Designing a minibinder against a DNA repair methyltransferase

The binder covers a patch of helices and loops on the methylated-DNA--protein-cysteine methyltransferase of Boudabousia liubingyangii. This surface mixes hydrophobic and charged side chains and extends to the target's C-terminal tail.

The target sequence is MFTRHTVISTRIGELTVVANSEAITGVYFPGHEPVGQIGALVGPTSPLFMDFSEQVSDFLAGRREDFTIPFELPKSSEFNEAVWQRLTKIPYGKTTTYGNLAAELGGRNQARAVGRAVGANPLALIIPCHRVLGSDGKLTGYAGGIEAKAYLLQLEAANAENTDQLF

The starting binder, with 63 residues and three helices, is SLPKQLAKLPEKSQDTIFDALFDVKEDKLKRRPDKGKPYTKEELKEKRKEQRKKFKEFLKKNQ

Here is the predicted structure of the unmutated complex.
């Protein structure tokens, strides 16, 4: 087993990044409980960590919209995995709601269960749970906190409009 | 509703978000072909102050 982790500093917080020999297996904001083992702390000098750090930097600067880094979901319930796979389909610059996501996955009455699965997302940024809003556009429920969520959404909205305006 | 949600954040948080967005825009502008004189540090400071004021007015409009 070659699982290990590093920490990268970003303008929206420090991220704990977990990888095996082949792929990124976790991206966590401070205080978020990892899904599974994270291994020893190492420096960010491996090609996989260096490539991911660069992609994150580009993403947060609006130079990149999608990640091409190899990633693997840790084992979890079938429901969690279904939710996370659906999240990957939310396009850059677009959002959905917990209710709409629940409707796609079996009924709006599952919105609370969907919310818990979204909050358990093991791959922040790669799996774009920041694009899921509460009813009425509320920003609550993001592991990185409301400031990070607001930044990501404003960045994506500005870039998707392809405009010179900040806002 | 994103502007409305941004307006609900503490002023310190609004400033942090603004500064990050301004830095991203300035980085994009620096990567375009240079067709004229670059802005001085003083001109950039003034531009940031101007845009921050407009950002705060924009958020107040959406409260």
């Amino acid at each position: 087993m070659f699982t290990r982790h590093t920490v990268i500093s970003t303008r929206i917080g420090e991220l704990t990044v977990v990888a095996n020999s082949e792929a990124i297996t976790g991206v966590y904001f401070p205080g978020h409980e990892p899904v599974g083992q994270i291994g020893a702390l190492v420096g960010p000098t491996s090609p996989l960590f260096m490539d991911f750090s660069e992609q994150v930097s580009d993403f947060l600067a609006g130079r990149r919209e999608d990640f091409t880094i190899p990633f693997e979901l840790p084992k979890s319930s079938e429901f969690n995995e279904a939710v996370w796979q659906r999240l990957t389909k939310i396009p850059y610059g677009k959002t959905t709601t917990y209710g709409n996501l629940a409707a796609e996955l079996g009924g709006r009455n599952q919105a609370r269960a969907v919310g818990r699965a979204v909050g358990a997302n093991p791959l922040a940024l790669i799996i774009p749970c920041h694009r899921v809003l509460g009813s009425d556009g509320k920003l609550t429920g993001y592991a990185g906190g409301i400031e990070a969520k607001a930044y990501l959404l404003q960045l994506e909205a500005a870039n998707a409009e392809n405009t010179d305006q900040l806002f | 509703s994103l502007p409305k949600q941004l307006a609900k954040l503490p002023e310190k948080s609004q400033d942090t978000i603004f500064d990050a967005l301004f830095d991203v825009k300035e980085d994009k502008l620096k990567r375009r072909p240079d067709k004229g004189k670059p802005y001085t540090k003083e001109e950039l400071k003034e531009k940031r102050k101007e845009q921050r004021k407009k950002f705060k007015e924009f958020l107040k409009k959406n409260q």

All structures here, and all gains, losses and ties, are computed rather than measured. Each candidate is built on and compared with the current lead, initially the starting binder. Changes are always in the binder.

We begin with K to I at position 25 and F to M at position 55. K25, in helix 2, hydrogen-bonds to the backbone of target D164 and touches L166, while F55, in helix 3, rests on target F167. Predicted binding is reduced. Both new residues keep their neighbours, but isoleucine cannot supply the hydrogen bond, which may explain part of the loss.

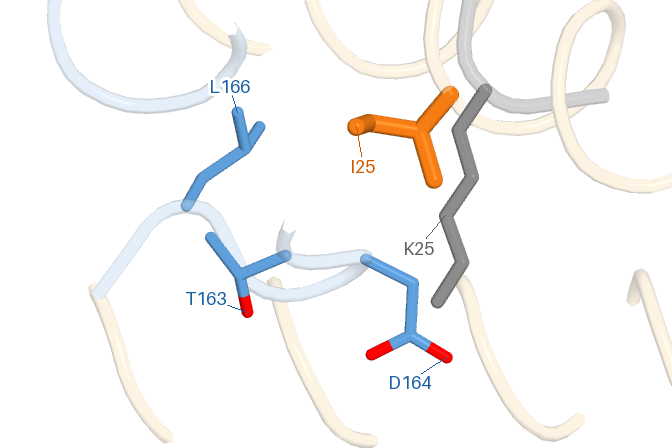
K to I at position 25 near target D164 and L166, with the old side chain gray, the new one orange and target residues blue. In every panel, a dashed line is a polar contact in that particular model; a bond that most other predictions lack is treated as absent in the text.

Next come L to I at position 6 and T to I at position 16. L6, in helix 1, lies against target A150 and Q154, and T16, in helix 2, has no lasting contact. The pair is predicted to be strongly advantageous and becomes the current lead. I6 keeps only A150, I16 meets target E147, and binder I17 and F18 gain target A150 and F167. Wider hydrophobic coverage probably helps, though neither change can be credited alone.

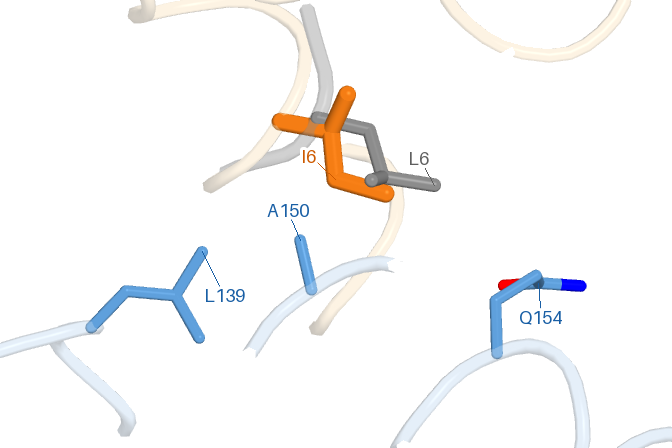
L to I at position 6, with target L139, A150 and Q154.

Now take L to Y at position 2 and A to V at position 20. L2, in helix 1, contacts target L139, L153 and Q154; A20, in helix 2, contacts target Y151. Predicted binding is sharply reduced. Both sites keep their partners, and Y2 adds a backbone hydrogen bond to Q154, but the binder shifts and I6 and I16 lose their former contacts. The added bulk may not fit the original placement.

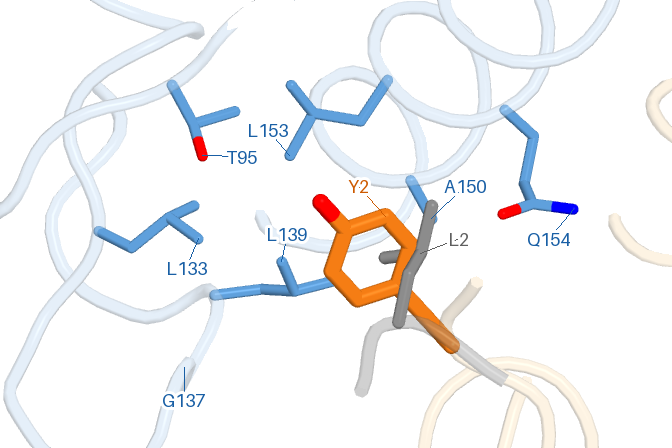
L to Y at position 2, with target L139, L153 and Q154.

Consider A to L at position 20 alone, where alanine touches only target Y151. Predicted binding is improved, and this becomes the current lead. Leucine keeps Y151 and also reaches target R11 and I12, suggesting that it fills space alanine leaves empty.

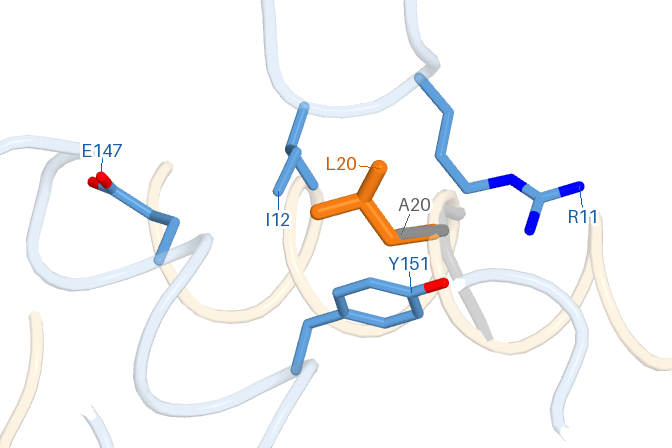
A to L at position 20, with target R11, I12 and Y151.

The next candidate has L to F at position 20 and D to E at position 27. L20 sits among target R11, I12 and Y151, and D27, further along helix 2, forms a salt bridge with target R63. The changes are predicted to be tolerated, and the lead stands. F20 adds target E147 and A148, and E27 pairs with both arginines. Extra contacts need not bring a predicted gain.

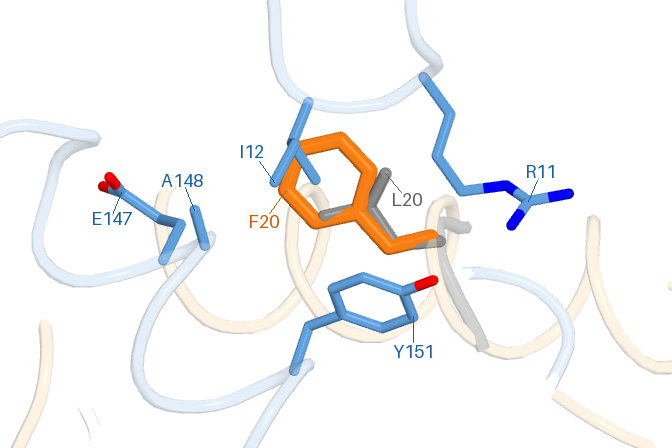
L to F at position 20, with target R11, I12, E147, A148 and Y151.

Also in helix 2 are I to Q at position 17 and L to F at position 21. I17 contacts target E147 and A150, and L21 contacts target Y151, Q154, L166 and F167. The combination is predicted to be severely damaging. The binder cannot be placed reliably, so its new contacts are unknown. Lost hydrophobic character at 17 or crowding at 21 could be responsible.

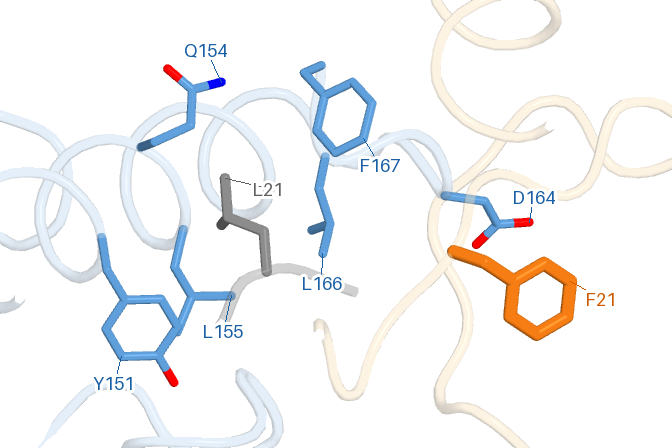
L to F at position 21, overlaid on the earlier pose, near target Y151, Q154, L166 and F167.

In helix 3 we test F to W at position 55 and F to T at position 58. Both phenylalanines touch target F167, and F58 also touches Q154. Predicted binding is essentially unchanged, so neither is kept. Both replacements still meet F167, which suggests that position 58 can do without a ring, at least beside W55.

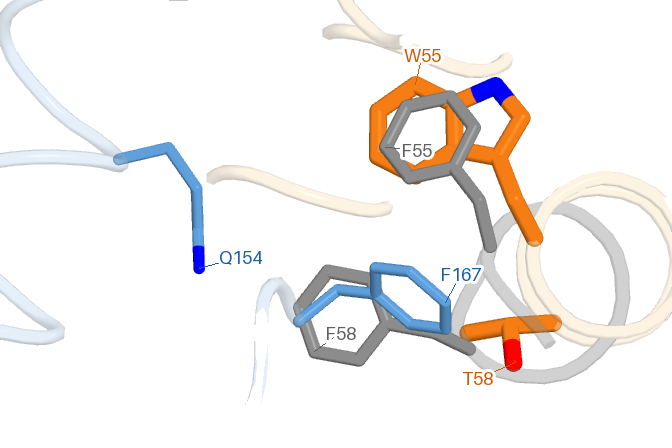
F to W at position 55 and F to T at position 58, with target Q154 and F167.

Another candidate combines S to G at position 13 with V to I at position 24, both in helix 2. S13 hydrogen-bonds to target E147, and V24 nestles among target A61, Y151, L155 and L166. Predicted binding is greatly reduced. G13 hardly reaches E147, and I24 retains only A61 and L155. The missing hydroxyl, glycine's flexibility and a poorer fit at 24 are all plausible causes.

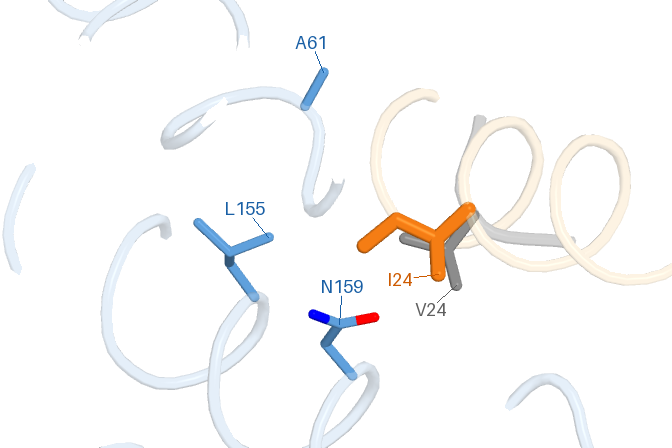
V to I at position 24, with the old binder overlaid on the new pose, near target A61, L155 and N159.

We turn to K to Y at position 25 and K to R at position 28. In the current lead, K25 only grazes target D164 and L166, and K28 grazes target A61, N159 and L166. The pair is predicted to be advantageous, and both changes are carried forward. Y25 makes little contact, while R28 hydrogen-bonds to N159. That bond is a plausible reason, although the arginine is not tested alone.

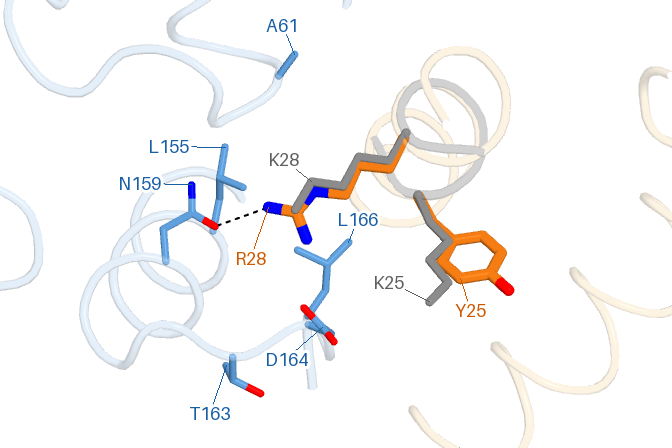
K to Y at position 25 and K to R at position 28, with target N159, D164 and L166.

The change L to E at position 9 affects a binder loop residue that leans on target I146. It is predicted to be tolerated and is not adopted. Glutamate still touches I146, perhaps through its carbon stem, with its charge left in solvent.

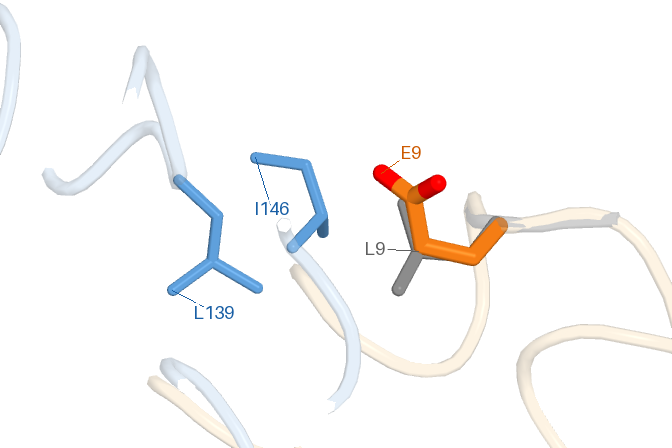
L to E at position 9, with target L139 and I146.

With Q to M at position 51, we alter a helix 3 residue that just brushes target F167. Predicted binding is about unchanged, and Q51 stays. Methionine settles against F167, but binder L21 loses target L155, so the two effects may cancel.

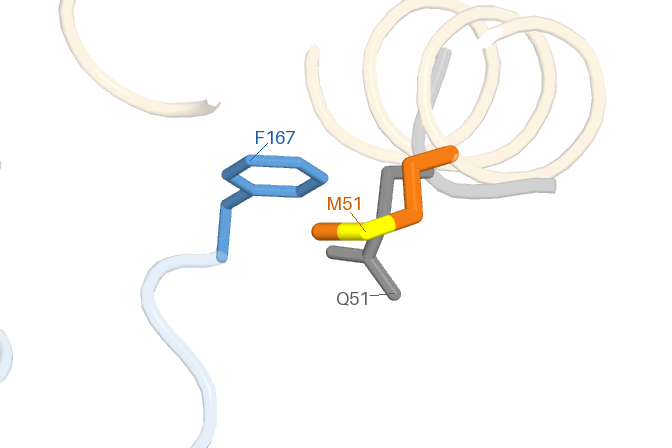
Q to M at position 51, with target F167.

Next are L to E at position 21 and F to V at position 55. L21 now contacts target Y151, Q154, L155 and F167, and F55 contacts that same F167. This candidate is predicted to be very damaging. V55 keeps its partner, but E21 retains only Y151 and a hydrogen bond to the L155 backbone. A carboxylate probably suits this largely hydrophobic site poorly.

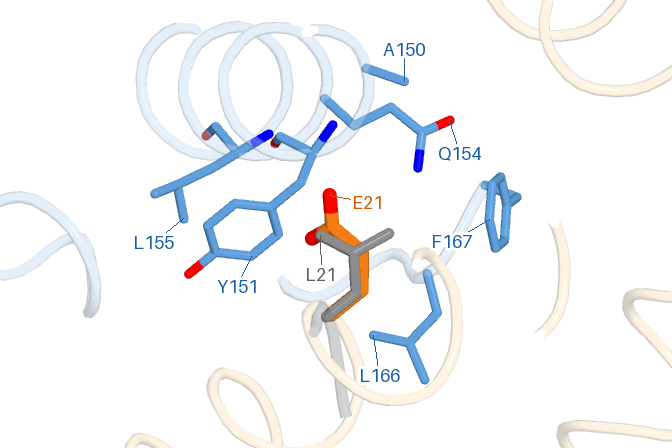
L to E at position 21, with target Y151, Q154, L155 and F167.

Now try L to I at position 2 and L to I at position 20. L2 touches target L139, L153 and Q154, and L20 touches target R11, I12 and Y151. Predicted binding is effectively unchanged, and the leucines remain. I2 gives up L139, while I20 keeps all its partners, so branching near the backbone seems acceptable at both sites.

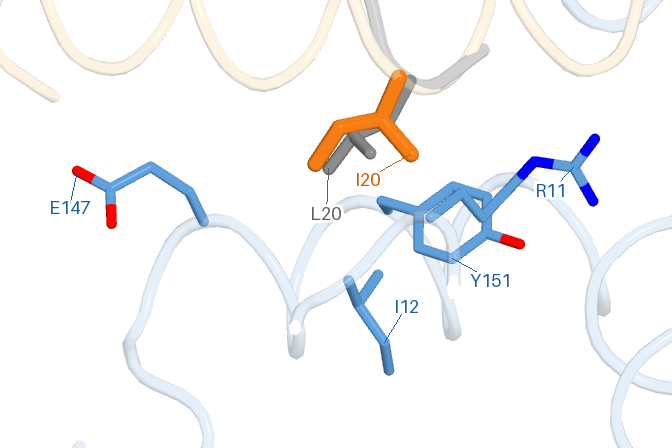
L to I at position 20, with target R11, I12 and Y151.

Another pairing is L to A at position 21 with D to N at position 23. L21 spans target Y151, Q154, L155 and F167, whereas D23 only skims target R11. Predicted binding is much reduced. N23 remains marginal, and A21 holds only F167. A cavity at 21 is the likelier cause, though losing a negative charge near R11 could contribute.

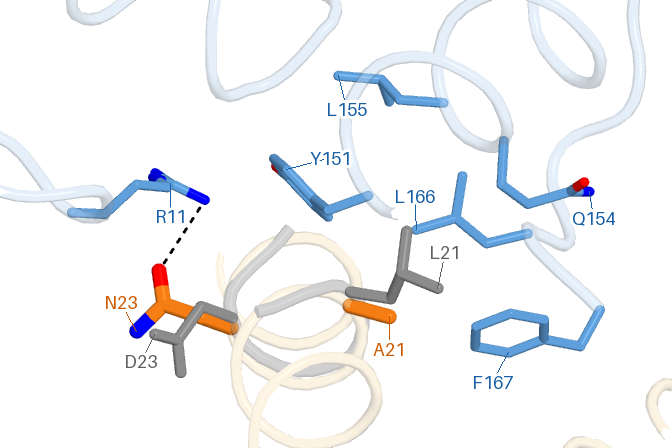
L to A at position 21 and D to N at position 23, with target R11, Y151, L155 and F167.

Consider I to T at position 6 and I to W at position 16, whose isoleucines rest on target A150 and E147 respectively. The changes are predicted to be damaging. T6 scarcely meets A150, and W16 spreads across target I12, E147 and A148 while binder L20 loses I12. Threonine may pack too weakly, or tryptophan may crowd its neighbours.

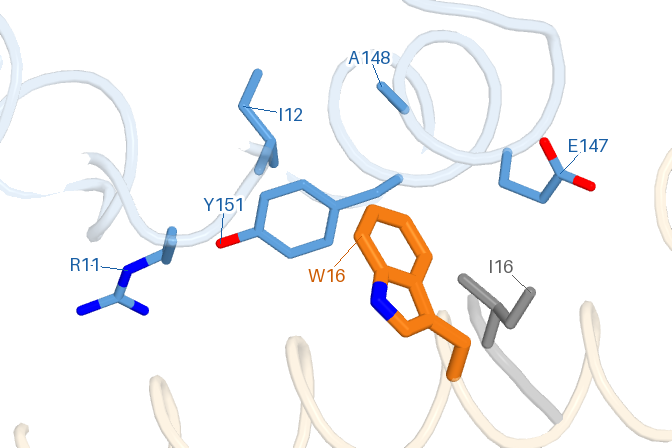
I to W at position 16, with target I12, E147 and A148.

We then make L to F at position 9 and L to V at position 20. L9 touches target I146, and L20 touches target R11, I12 and Y151. Predicted binding is heavily reduced. F9 adds target E147 and A150, V20 keeps only Y151, and the binder moves. Both valine candidates shift, hinting that valine fits position 20 poorly, but each carries a second change.

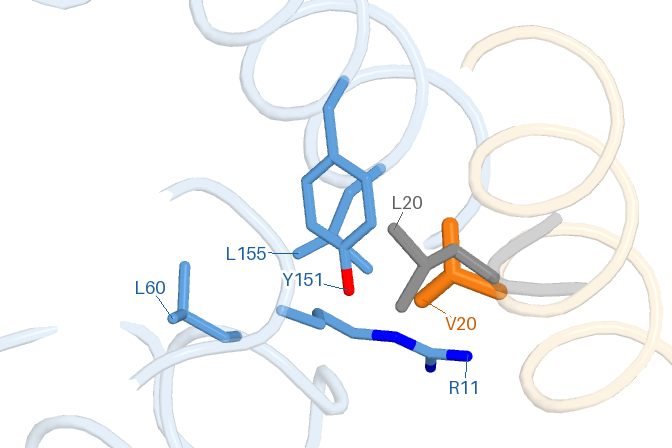
L to V at position 20, with the old binder overlaid on the new pose, near target R11 and Y151.

Take K to L at position 54 and F to E at position 58. Both original residues lie against target F167, and F58 also meets Q154. The pair is predicted to be damaging. Neither replacement holds a lasting contact, so reduced cover for F167 is a likely reason.

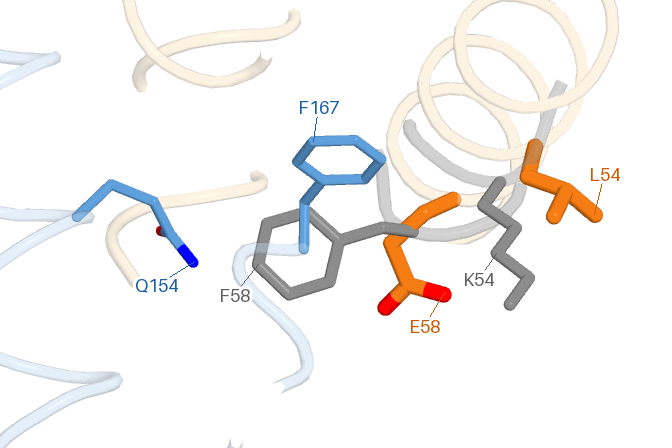
K to L at position 54 and F to E at position 58, with target Q154 and F167.

The best design overall carries I6, I16, L20, Y25 and R28. Its predicted binding is greatly improved over the start, and its interface is modelled with confidence.

Its sequence is SLPKQIAKLPEKSQDIIFDLLFDVYEDRLKRRPDKGKPYTKEELKEKRKEQRKKFKEFLKKNQ

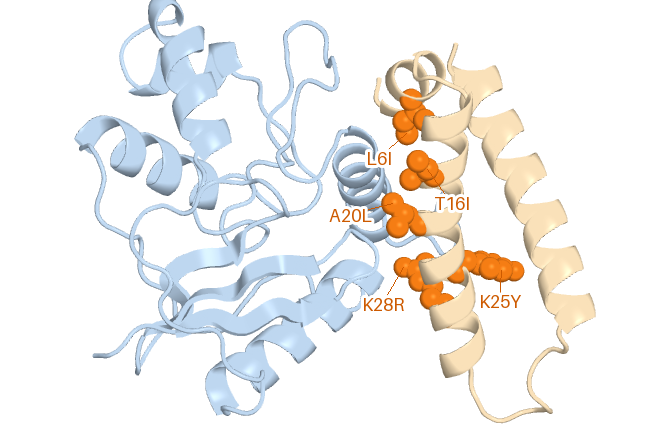
The final complex, with the target pale blue, the binder pale orange and side chains that differ from the start as orange spheres.

The predictions favor a hydrophobic face on helix 2. Binder position 20 does well with a side chain that reaches target R11 and I12 as well as Y151: leucine, with isoleucine or phenylalanine tolerated in pairs. Position 21 favors leucine, since candidates with a smaller, aromatic or acidic residue there all fare far worse, though always alongside another change. The favored setting includes leucine or isoleucine at 2, isoleucines at 6, 16 and 17 over target A150 and E147, and valine at 24.

Around this core, the predictions favor serine at 13 for target E147, an acid at 27 for target R63, and arginine at 28 for target N159, introduced with Y25. Binder positions 54, 55 and 58 should keep target F167 covered, while 9 and 51 allow some variation. The models discourage valine at 20, glycine at 13 together with isoleucine at 24, and added bulk that wins new contacts while displacing existing ones.